The target was a bacterial blue (type 1) copper domain-containing protein.

Target sequence: MKRIWRGIGVLAVAALVASSPVTAQSPELGPTLTIQTFQFRPNPIEVQAGTQVTWINQDDIRHTITSGTPENRDGRFDAPLAGKGAKFTFTFTQPGTYSYFCDRHQHMRGQIHVK

Starting minibinder sequence: QMMQAMAQMMQALAKSGKLSEDEVLDLFYEPFLEMMKEQGNEPGSAQDARHMWEDYKEQIKKKMAQQ

Co-folded model of the target and the binder:
């Protein structure tokens, strides 16, 4: 009666945990739009989802960047642009067509097409 | 050239005190509306057109005051 057990049984399963750093996704820099002489330019525009869009007021007139239409406001954004040089930045994360307007001058309308 | 000559005459009239600043600027209201129409930027109503014009006049007044 002799049981020879040679336990060579440490399988070091070195699980290489590739620690990928969790990187917070930054918005993609997108176009700068201007407001001059009661016009949004360029308009319309197409951007990719995750794109940051910036409006710069070049009028010394108060404008707004208000989401939706005067007839159907959707509440996504409503930002004053008090005068020349005022800026508003918004990141579009979901595909779709986003209407916006100036609430002070409601014929001023634009669209962002997000793909 | 005619617009520059009119603007110079209107500035002289405003400086003389015979017309108010608003009275002088309001002479440009119809040319302003024509400019908006040519740019495809025409307001949808007469009320909206006057609202735009009043804001545009205030911009001009601010610019003149900075000189």
């Amino acid at each position: 009666m002799k049981r020879i057990w040679r336990g060579i049984g440490v399988l070091a399963v070195a699980a290489l945990v590739a620690s990928s750093p969790v990187t917070a996704q930054s918005p993609e820099l997108g176009p700068t739009l201007t407001i001059q002489t009661f016009q949004f330019r360029p308009n319309p525009i197409e951007v990719q989802a995750g794109t940051q869009v910036t409006w710069i007021n070049q009028d010394d007139i108060r404008h707004t960047i208000t989401s939706g239409t005067p007839e159907n406001r959707d509440g996504r954004f409503d930002a004053p642009l008090a005068g020349k040089g005022a800026k508003f930045t918004f990141t579009f994360t979901q595909p779709g067509t986003y209407s916006y307007f100036c609430d002070r001058h409601q014929h001023m309308r634009g669209q962002i097409h997000v793909k | 050239q005619m617009m520059q000559a009119m603007a110079q005459m209107m500035q002289a009239l405003a400086k003389s005190g015979k017309l108010s600043e608003d009275e002088v600027l309001d002479l440009f209201y119809e040319p302003f509306l024509e400019m908006m129409k040519e740019q495809g930027n025409e307001p949808g109503s007469a009320q909206d057109a006057r609202h735009m014009w009043e804001d545009y006049k205030e911009q001009i007044k601010k610019k003149m005051a900075q000189q």

All structures were computed, and every judgement of binding came from assessing those modelled interfaces rather than from measurement.

The first trial made two swaps in the binder, Gly44Ser and His51Asn. Gly44, in a loop, had no steady target contact, while His51, in helix 3, lay against the target's Arg104 and hydrogen-bonded to its backbone. The pair was predicted to be very helpful and was kept in the template, the best design so far. Asn51 preserved the Arg104 contacts, Ser44 met the target's His107, and the unchanged binder residue Asp48 now touched target His105 and hydrogen-bonded to His107. Recruiting Asp48 may explain the gain, though neither swap could be credited alone.

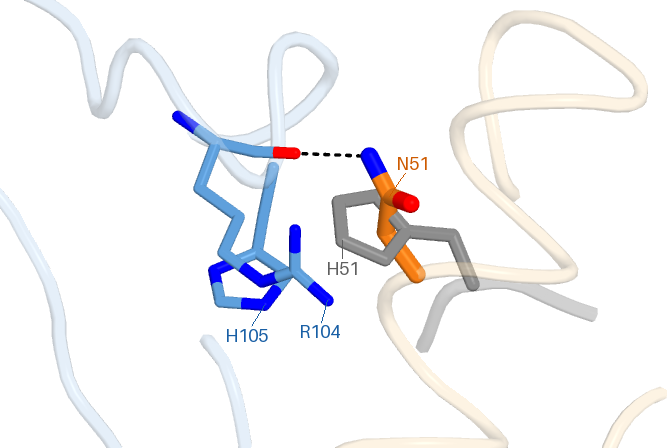
His51Asn beside target Arg104 and His105, with the old side chain gray, the new one orange and target residues blue. Each close-up shows one of several predicted models, with close polar atoms joined by dashes; the text goes by what most predictions agree on, which may be fewer bonds.

Ser44Asp and Asp48Glu came next. Both original residues touched the target's His107, and Asp48, in helix 3, also met His105 and bonded to the backbone of Gln106 and His107. The prediction was that these swaps were very harmful. Glu48 kept the hydrogen bonds but left His105, and binder Asn51 lost target Arg104. The longer acid may have nudged helix 3 away.

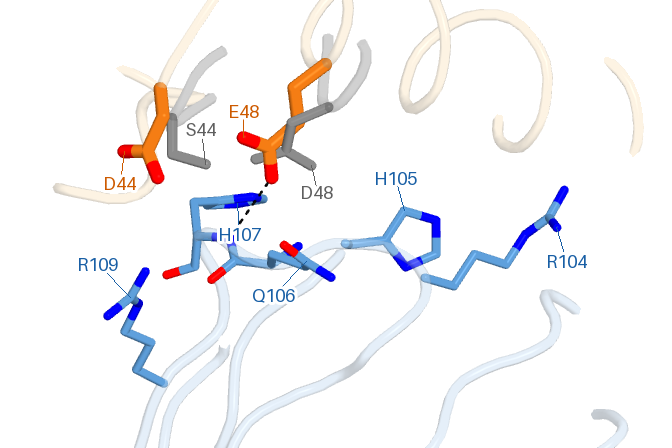
Asp48Glu and Ser44Asp with target Arg104, His105, Gln106, His107 and Arg109.

The third trial combined Ser44Lys, at the loop's contact with target His107, and Met52Gln, in helix 3, where methionine lay between target Phe38 and His107. This was predicted to be very harmful, and no reliable binding arrangement emerged. A polar amide probably suited those rings less well than methionine, although the lysine could also have been responsible.

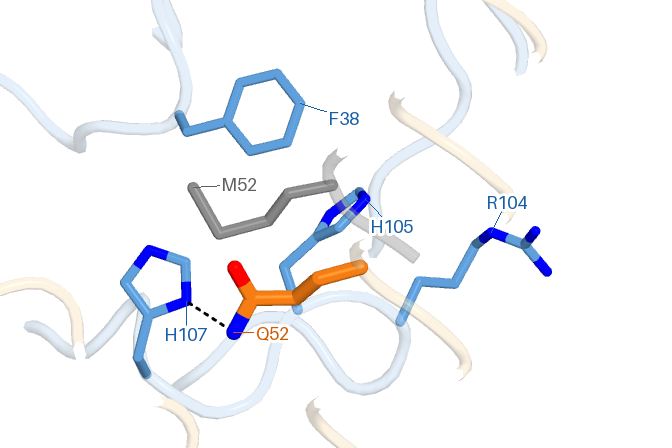
Met52Gln with target Phe38, Arg104, His105 and His107.

Gln39Asn and Asp55Glu each altered a side chain's length. The binder's Gln39, in helix 2, made a backbone hydrogen bond with the target's own Gln39. Asp55, in helix 3, touched target Ile61, formed a salt bridge with Arg104 and hydrogen-bonded to His105. Together the swaps were predicted to be highly harmful. These interactions survived, but binder Asn41 lost contacts along target residues 37–39, suggesting that small length changes had disturbed the neighbouring loop.

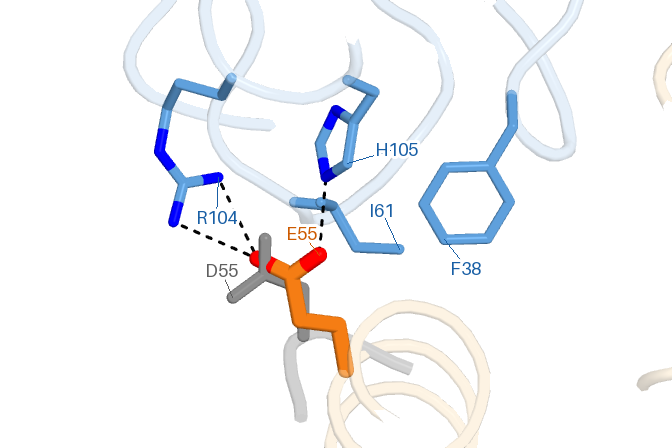
Asp55Glu with target Phe38, Ile61, Arg104 and His105.

Phe32Lys replaced a helix 2 ring that rested on the target's Phe38, and Asn51Leu replaced the amide bonded to the backbone of target Arg104. The trial was predicted to be very harmful, leaving the binder's placement uncertain. Lysine put a charge beside a hydrophobic ring and leucine's side chain could not hydrogen-bond, either of which might have mattered.

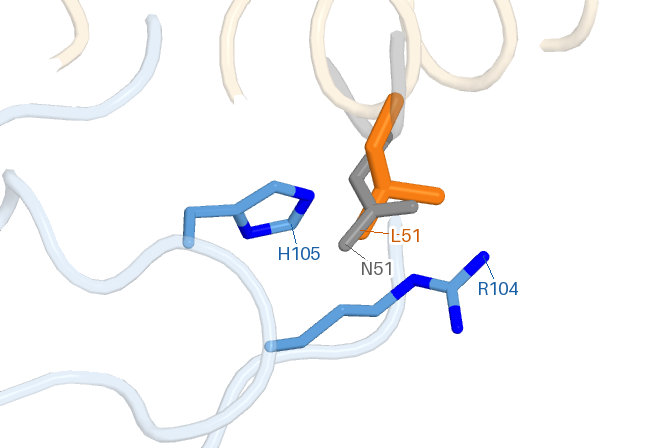
Asn51Leu near target Arg104 and His105.

The sixth trial introduced Asn41Ile, Glu42Met, Ser44Asp and Lys62Met. In the loop, Asn41 hydrogen-bonded to the target's His107 and to the backbone of Thr37 and Phe38, Glu42 grazed His107, and Ser44 lay against it. Lys62, in helix 3, paired with target Asp60. The set was predicted to be harmful. Ile41 stayed in contact without hydrogen-bonding, and Met62 lost Asp60. A new salt bridge from Asp44 to target Arg109 apparently could not compensate.

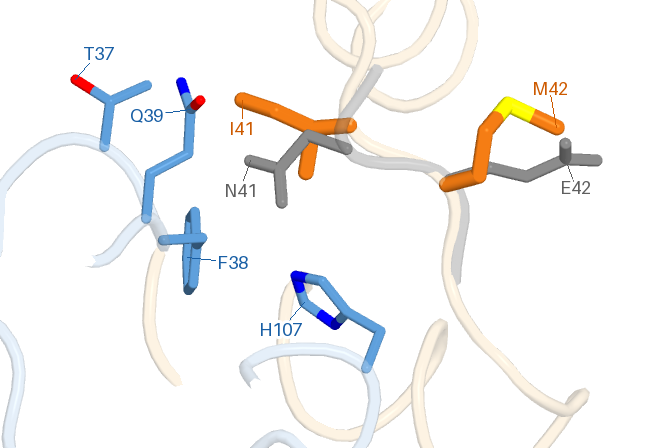
Asn41Ile and Glu42Met with target Thr37, Phe38, Gln39 and His107.

Asn41Glu, Asp48Ser, Asn51Val and Lys62Arg were then tried together. The first three original residues all hydrogen-bonded to target backbone, and Lys62 formed the salt bridge with target Asp60. The combination was predicted to be severely harmful, and no dependable complex was obtained. Arginine kept the positive charge, so disruption of the backbone bonds seemed the likelier cause.

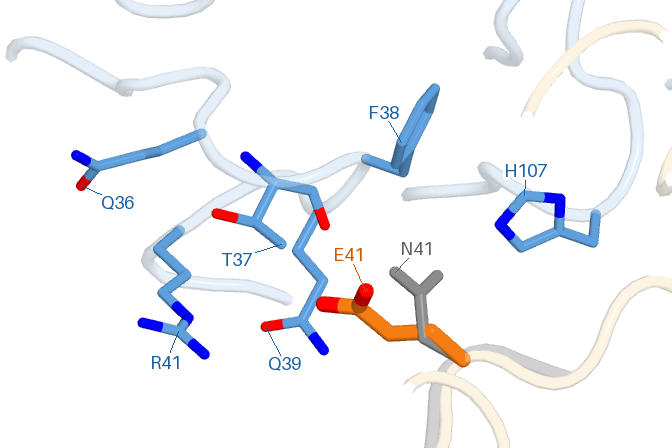
Asn41Glu, laid onto the template's pose, with target Gln36, Thr37, Phe38, Gln39, Arg41 and His107.

Asn41His and Tyr56Ala changed two neighbours of the target's Phe38: Asn41 bonded to its backbone, and Tyr56 leaned on it from helix 3. Predicted to be very harmful, the pair gave no convincing docking. Histidine may not have reproduced the amide's bonding geometry, while alanine removed a broad aromatic surface.

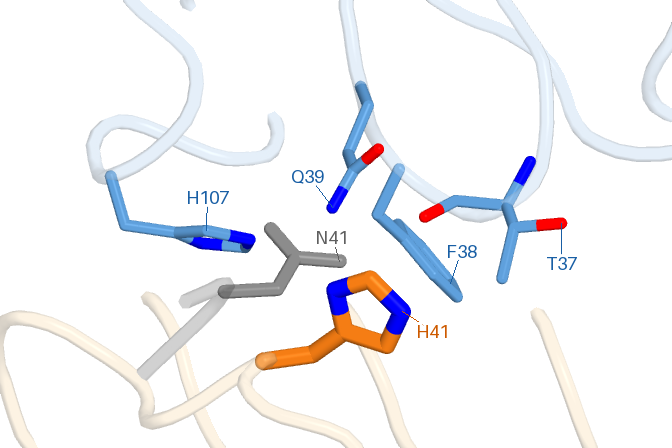
Asn41His with target Thr37, Phe38, Gln39 and His107.

The ninth trial made Asn41Thr, Glu42Tyr, Asn51Val and Asp55Asn. Asn41 had held the target backbone at Thr37 and Phe38, Glu42 had brushed His107, and Asn51 and Asp55 had both engaged Arg104. These swaps were predicted to be very harmful, with no trustworthy placement. Valine and asparagine could supply neither the side-chain bond from position 51 nor the charge at 55, which plausibly loosened the hold on Arg104.

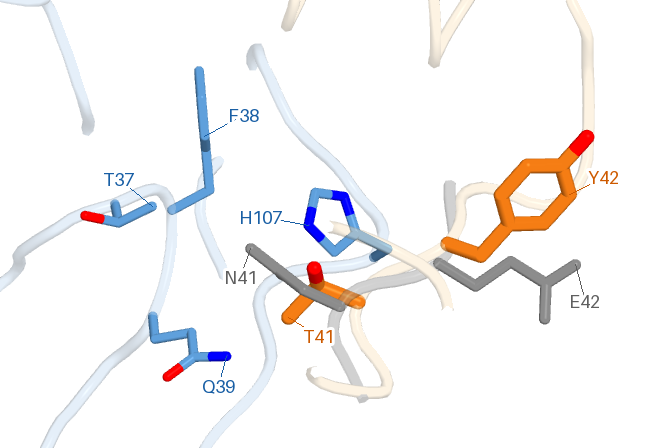
Asn41Thr and Glu42Tyr, laid onto the template's pose, with target Thr37, Phe38, Gln39 and His107.

Asn41Gly and Pro43Val were confined to the loop, where Asn41 bridged the target's Thr37, Phe38 and His107, and Pro43 only skimmed His107. The change was predicted to be strongly harmful, and the complex became uncertain. Besides deleting the amide, adding glycine and removing proline probably made the loop more flexible.

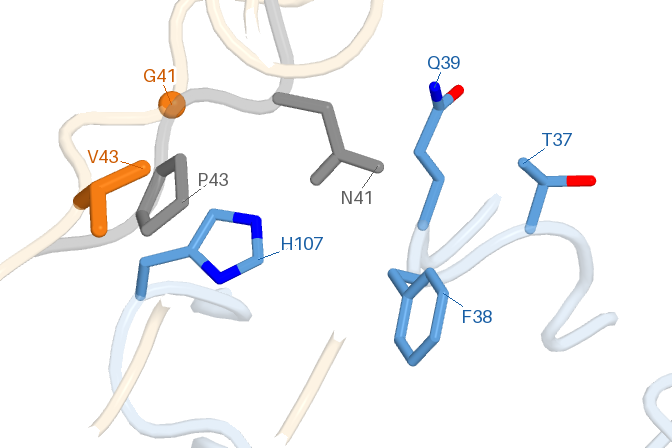
Asn41Gly and Pro43Val with target Thr37, Phe38, Gln39 and His107.

Asn41Arg, Glu42Asp, Asp48Asn and Met52Leu all replaced residues around the target's His107. Asn41 and Asp48 hydrogen-bonded to it, Met52 rested against it and Glu42 scarcely reached it. The predicted effect was very harmful, without a credible bound structure. Arginine's bulk, the lost charge at 48 or leucine's branching might each have spoiled the fit.

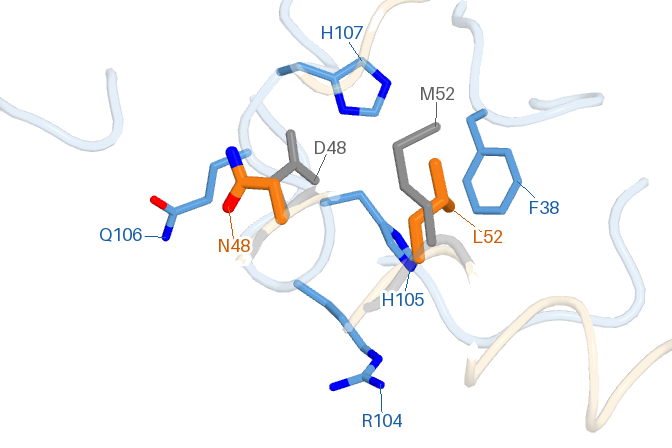
Asp48Asn and Met52Leu, laid onto the template's pose, with target Phe38, Arg104, His105, Gln106 and His107.

The twelfth trial applied Asp48Tyr and Asp55Val to the two helix 3 acids that between them bonded along the target's Arg104–His107 loop. It was predicted to be very harmful, and no well-defined binding mode remained. A bulky ring and a nonpolar branch were presumably poor substitutes for compact carboxylates facing backbone amides, histidines and arginine.

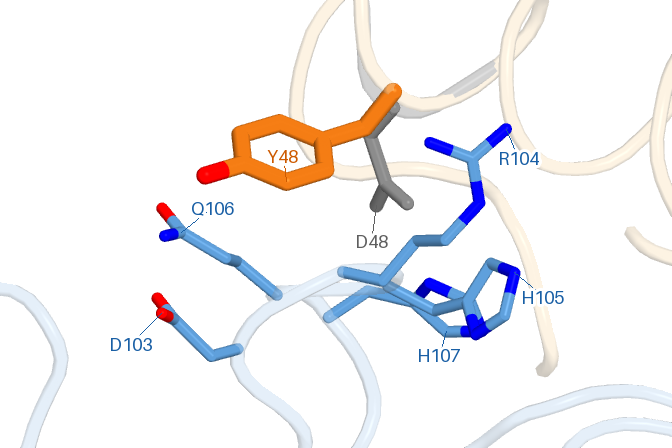
Asp48Tyr, laid onto the template's pose, with target Asp103, Arg104, His105, Gln106 and His107.

Asn41Lys and Ser44Gln lengthened two loop residues that touched the target's His107, with Asn41 also bonding to Thr37 and Phe38. This pair was predicted to be highly harmful. Gln44 still met His107. Lys41 bonded to Thr37 and target Gln39, but lost Phe38 and His107 and approached the target's Arg41, so charge repulsion may have compounded a poorer fit.

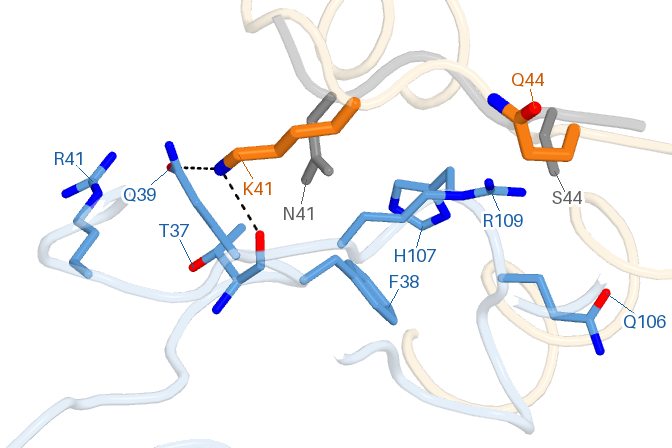
Asn41Lys and Ser44Gln with target Thr37, Phe38, Gln39, Arg41, Gln106, His107 and Arg109.

The fourteenth trial combined Met3Glu in helix 1, Lys18Gly in a loop, and Glu58Ile and Gln59Met in helix 3. Only Gln59 had steady contacts, touching the target's Asp60 and Ile61 and bonding to the Asp60 backbone. The set was predicted to be helpful, and all four swaps entered the template. Ile58 settled against Ile61, and Met59 spread across target Phe38, Asp59, Asp60 and Ile61. Binder Lys62 took over the backbone bond, while Phe32 left target Phe38. Better nonpolar cover of Phe38 and Ile61 was the likely benefit, although Glu3 and Gly18, still away from the target, could have contributed indirectly.

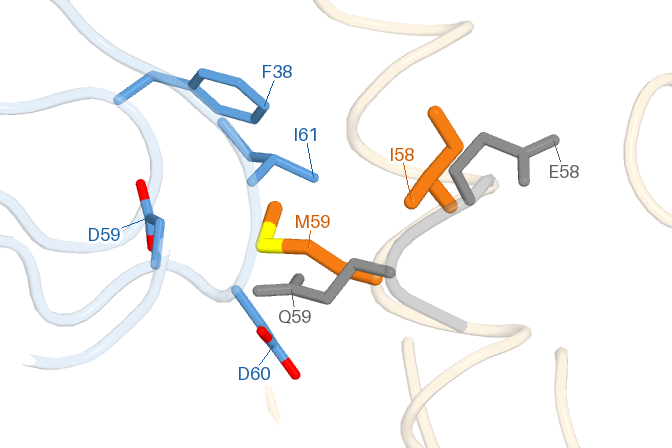
Gln59Met and Glu58Ile with target Phe38, Asp59, Asp60 and Ile61.

Asp55Phe and Ile58Val followed. Both original residues touched the target's Ile61, and Asp55 also met Phe38 and bonded to Arg104 and His105. The swaps were predicted to be very harmful, leaving no reliable arrangement. Trading the carboxylate's polar bonds for a large ring probably mattered more than trimming isoleucine.

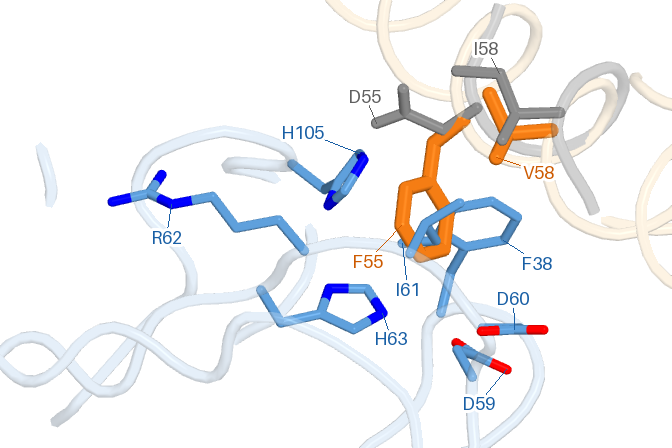
Asp55Phe and Ile58Val, laid onto the template's pose, with target Phe38, Asp59, Asp60, Ile61, Arg62, His63 and His105.

The sixteenth trial made Ser44Tyr, Asp48Thr, Met59Tyr and Gln66His. Ser44 and Asp48 had flanked the target's His107, Met59 had covered Phe38 and Asp59–Ile61, and Gln66 had grazed Asp60. The outcome was predicted to be very harmful. The binder shifted: Tyr44 reached target Pro70, Glu71, Gln106 and Arg109, Tyr59 lost Asp60, and both Thr48 and the unchanged Asn41 lacked the former backbone bonds. The new contacts apparently did not repay these losses.

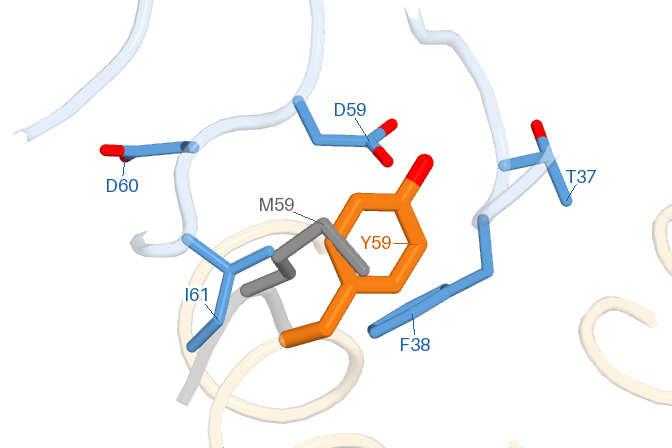
Met59Tyr with target Thr37, Phe38, Asp59, Asp60 and Ile61.

Asn51Tyr, Glu54Gln, Asp55Glu and Lys62Arg all fell in helix 3. Asn51 and Asp55 bonded to the target's Arg104, Glu54 brushed it, and Lys62 held Asp60. Together they were predicted to be strongly harmful. Glu55 and Arg62 kept the salt bridges, but Tyr51 gave up the Arg104 backbone bond for one to its side chain, and Gln54 drifted clear. As in the earlier Asp55Glu trial, binder Asn41 lost its bond to target Thr37, hinting that extra length here unsettled the loop.

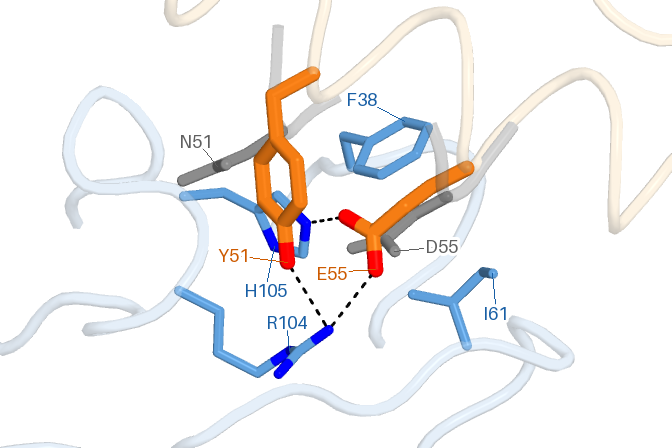
Asp55Glu and Asn51Tyr with target Phe38, Ile61, Arg104 and His105.

The best design overall came from the fourteenth trial and carried Met3Glu, Lys18Gly, Gly44Ser, His51Asn, Glu58Ile and Gln59Met. Its interface was modelled with confidence, and it was predicted to bind far better than the starting design.

Final sequence: QMEQAMAQMMQALAKSGGLSEDEVLDLFYEPFLEMMKEQGNEPSSAQDARNMWEDYKIMIKKKMAQQ

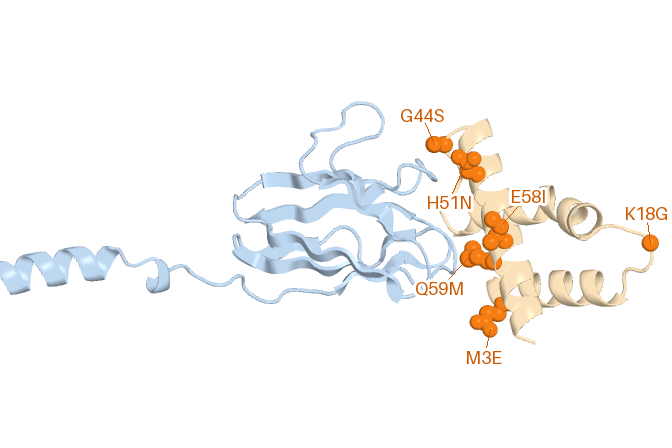
The final complex, with the target pale blue, the binder pale orange and side chains that differ from the start as orange spheres.

The predictions favored compact polar side chains facing the target's loops, though swaps were always tested in groups and individual roles remained inferences. In the binder's loop, Asn41 bonded to target Thr37, Phe38 and His107, with a small Ser44 nearby. On helix 3, Asp48 held the Gln106–His107 backbone, Asn51 held the Arg104 backbone, and Asp55 engaged Arg104 and His105. The target's Phe38 and Ile61 suited hydrophobic cover from Met52, Tyr56, Ile58 and Met59, and its Asp60 suited a positive charge at binder position 62.

The predictions disfavored replacing Asn41, lengthening or neutralizing the acids at 48 and 55, placing bulky or nonpolar residues at 51, and enlarging Ser44. Keeping a charge did not ensure a good fit, and the favored design added nonpolar contact beside the hydrogen-bond network while leaving that network intact.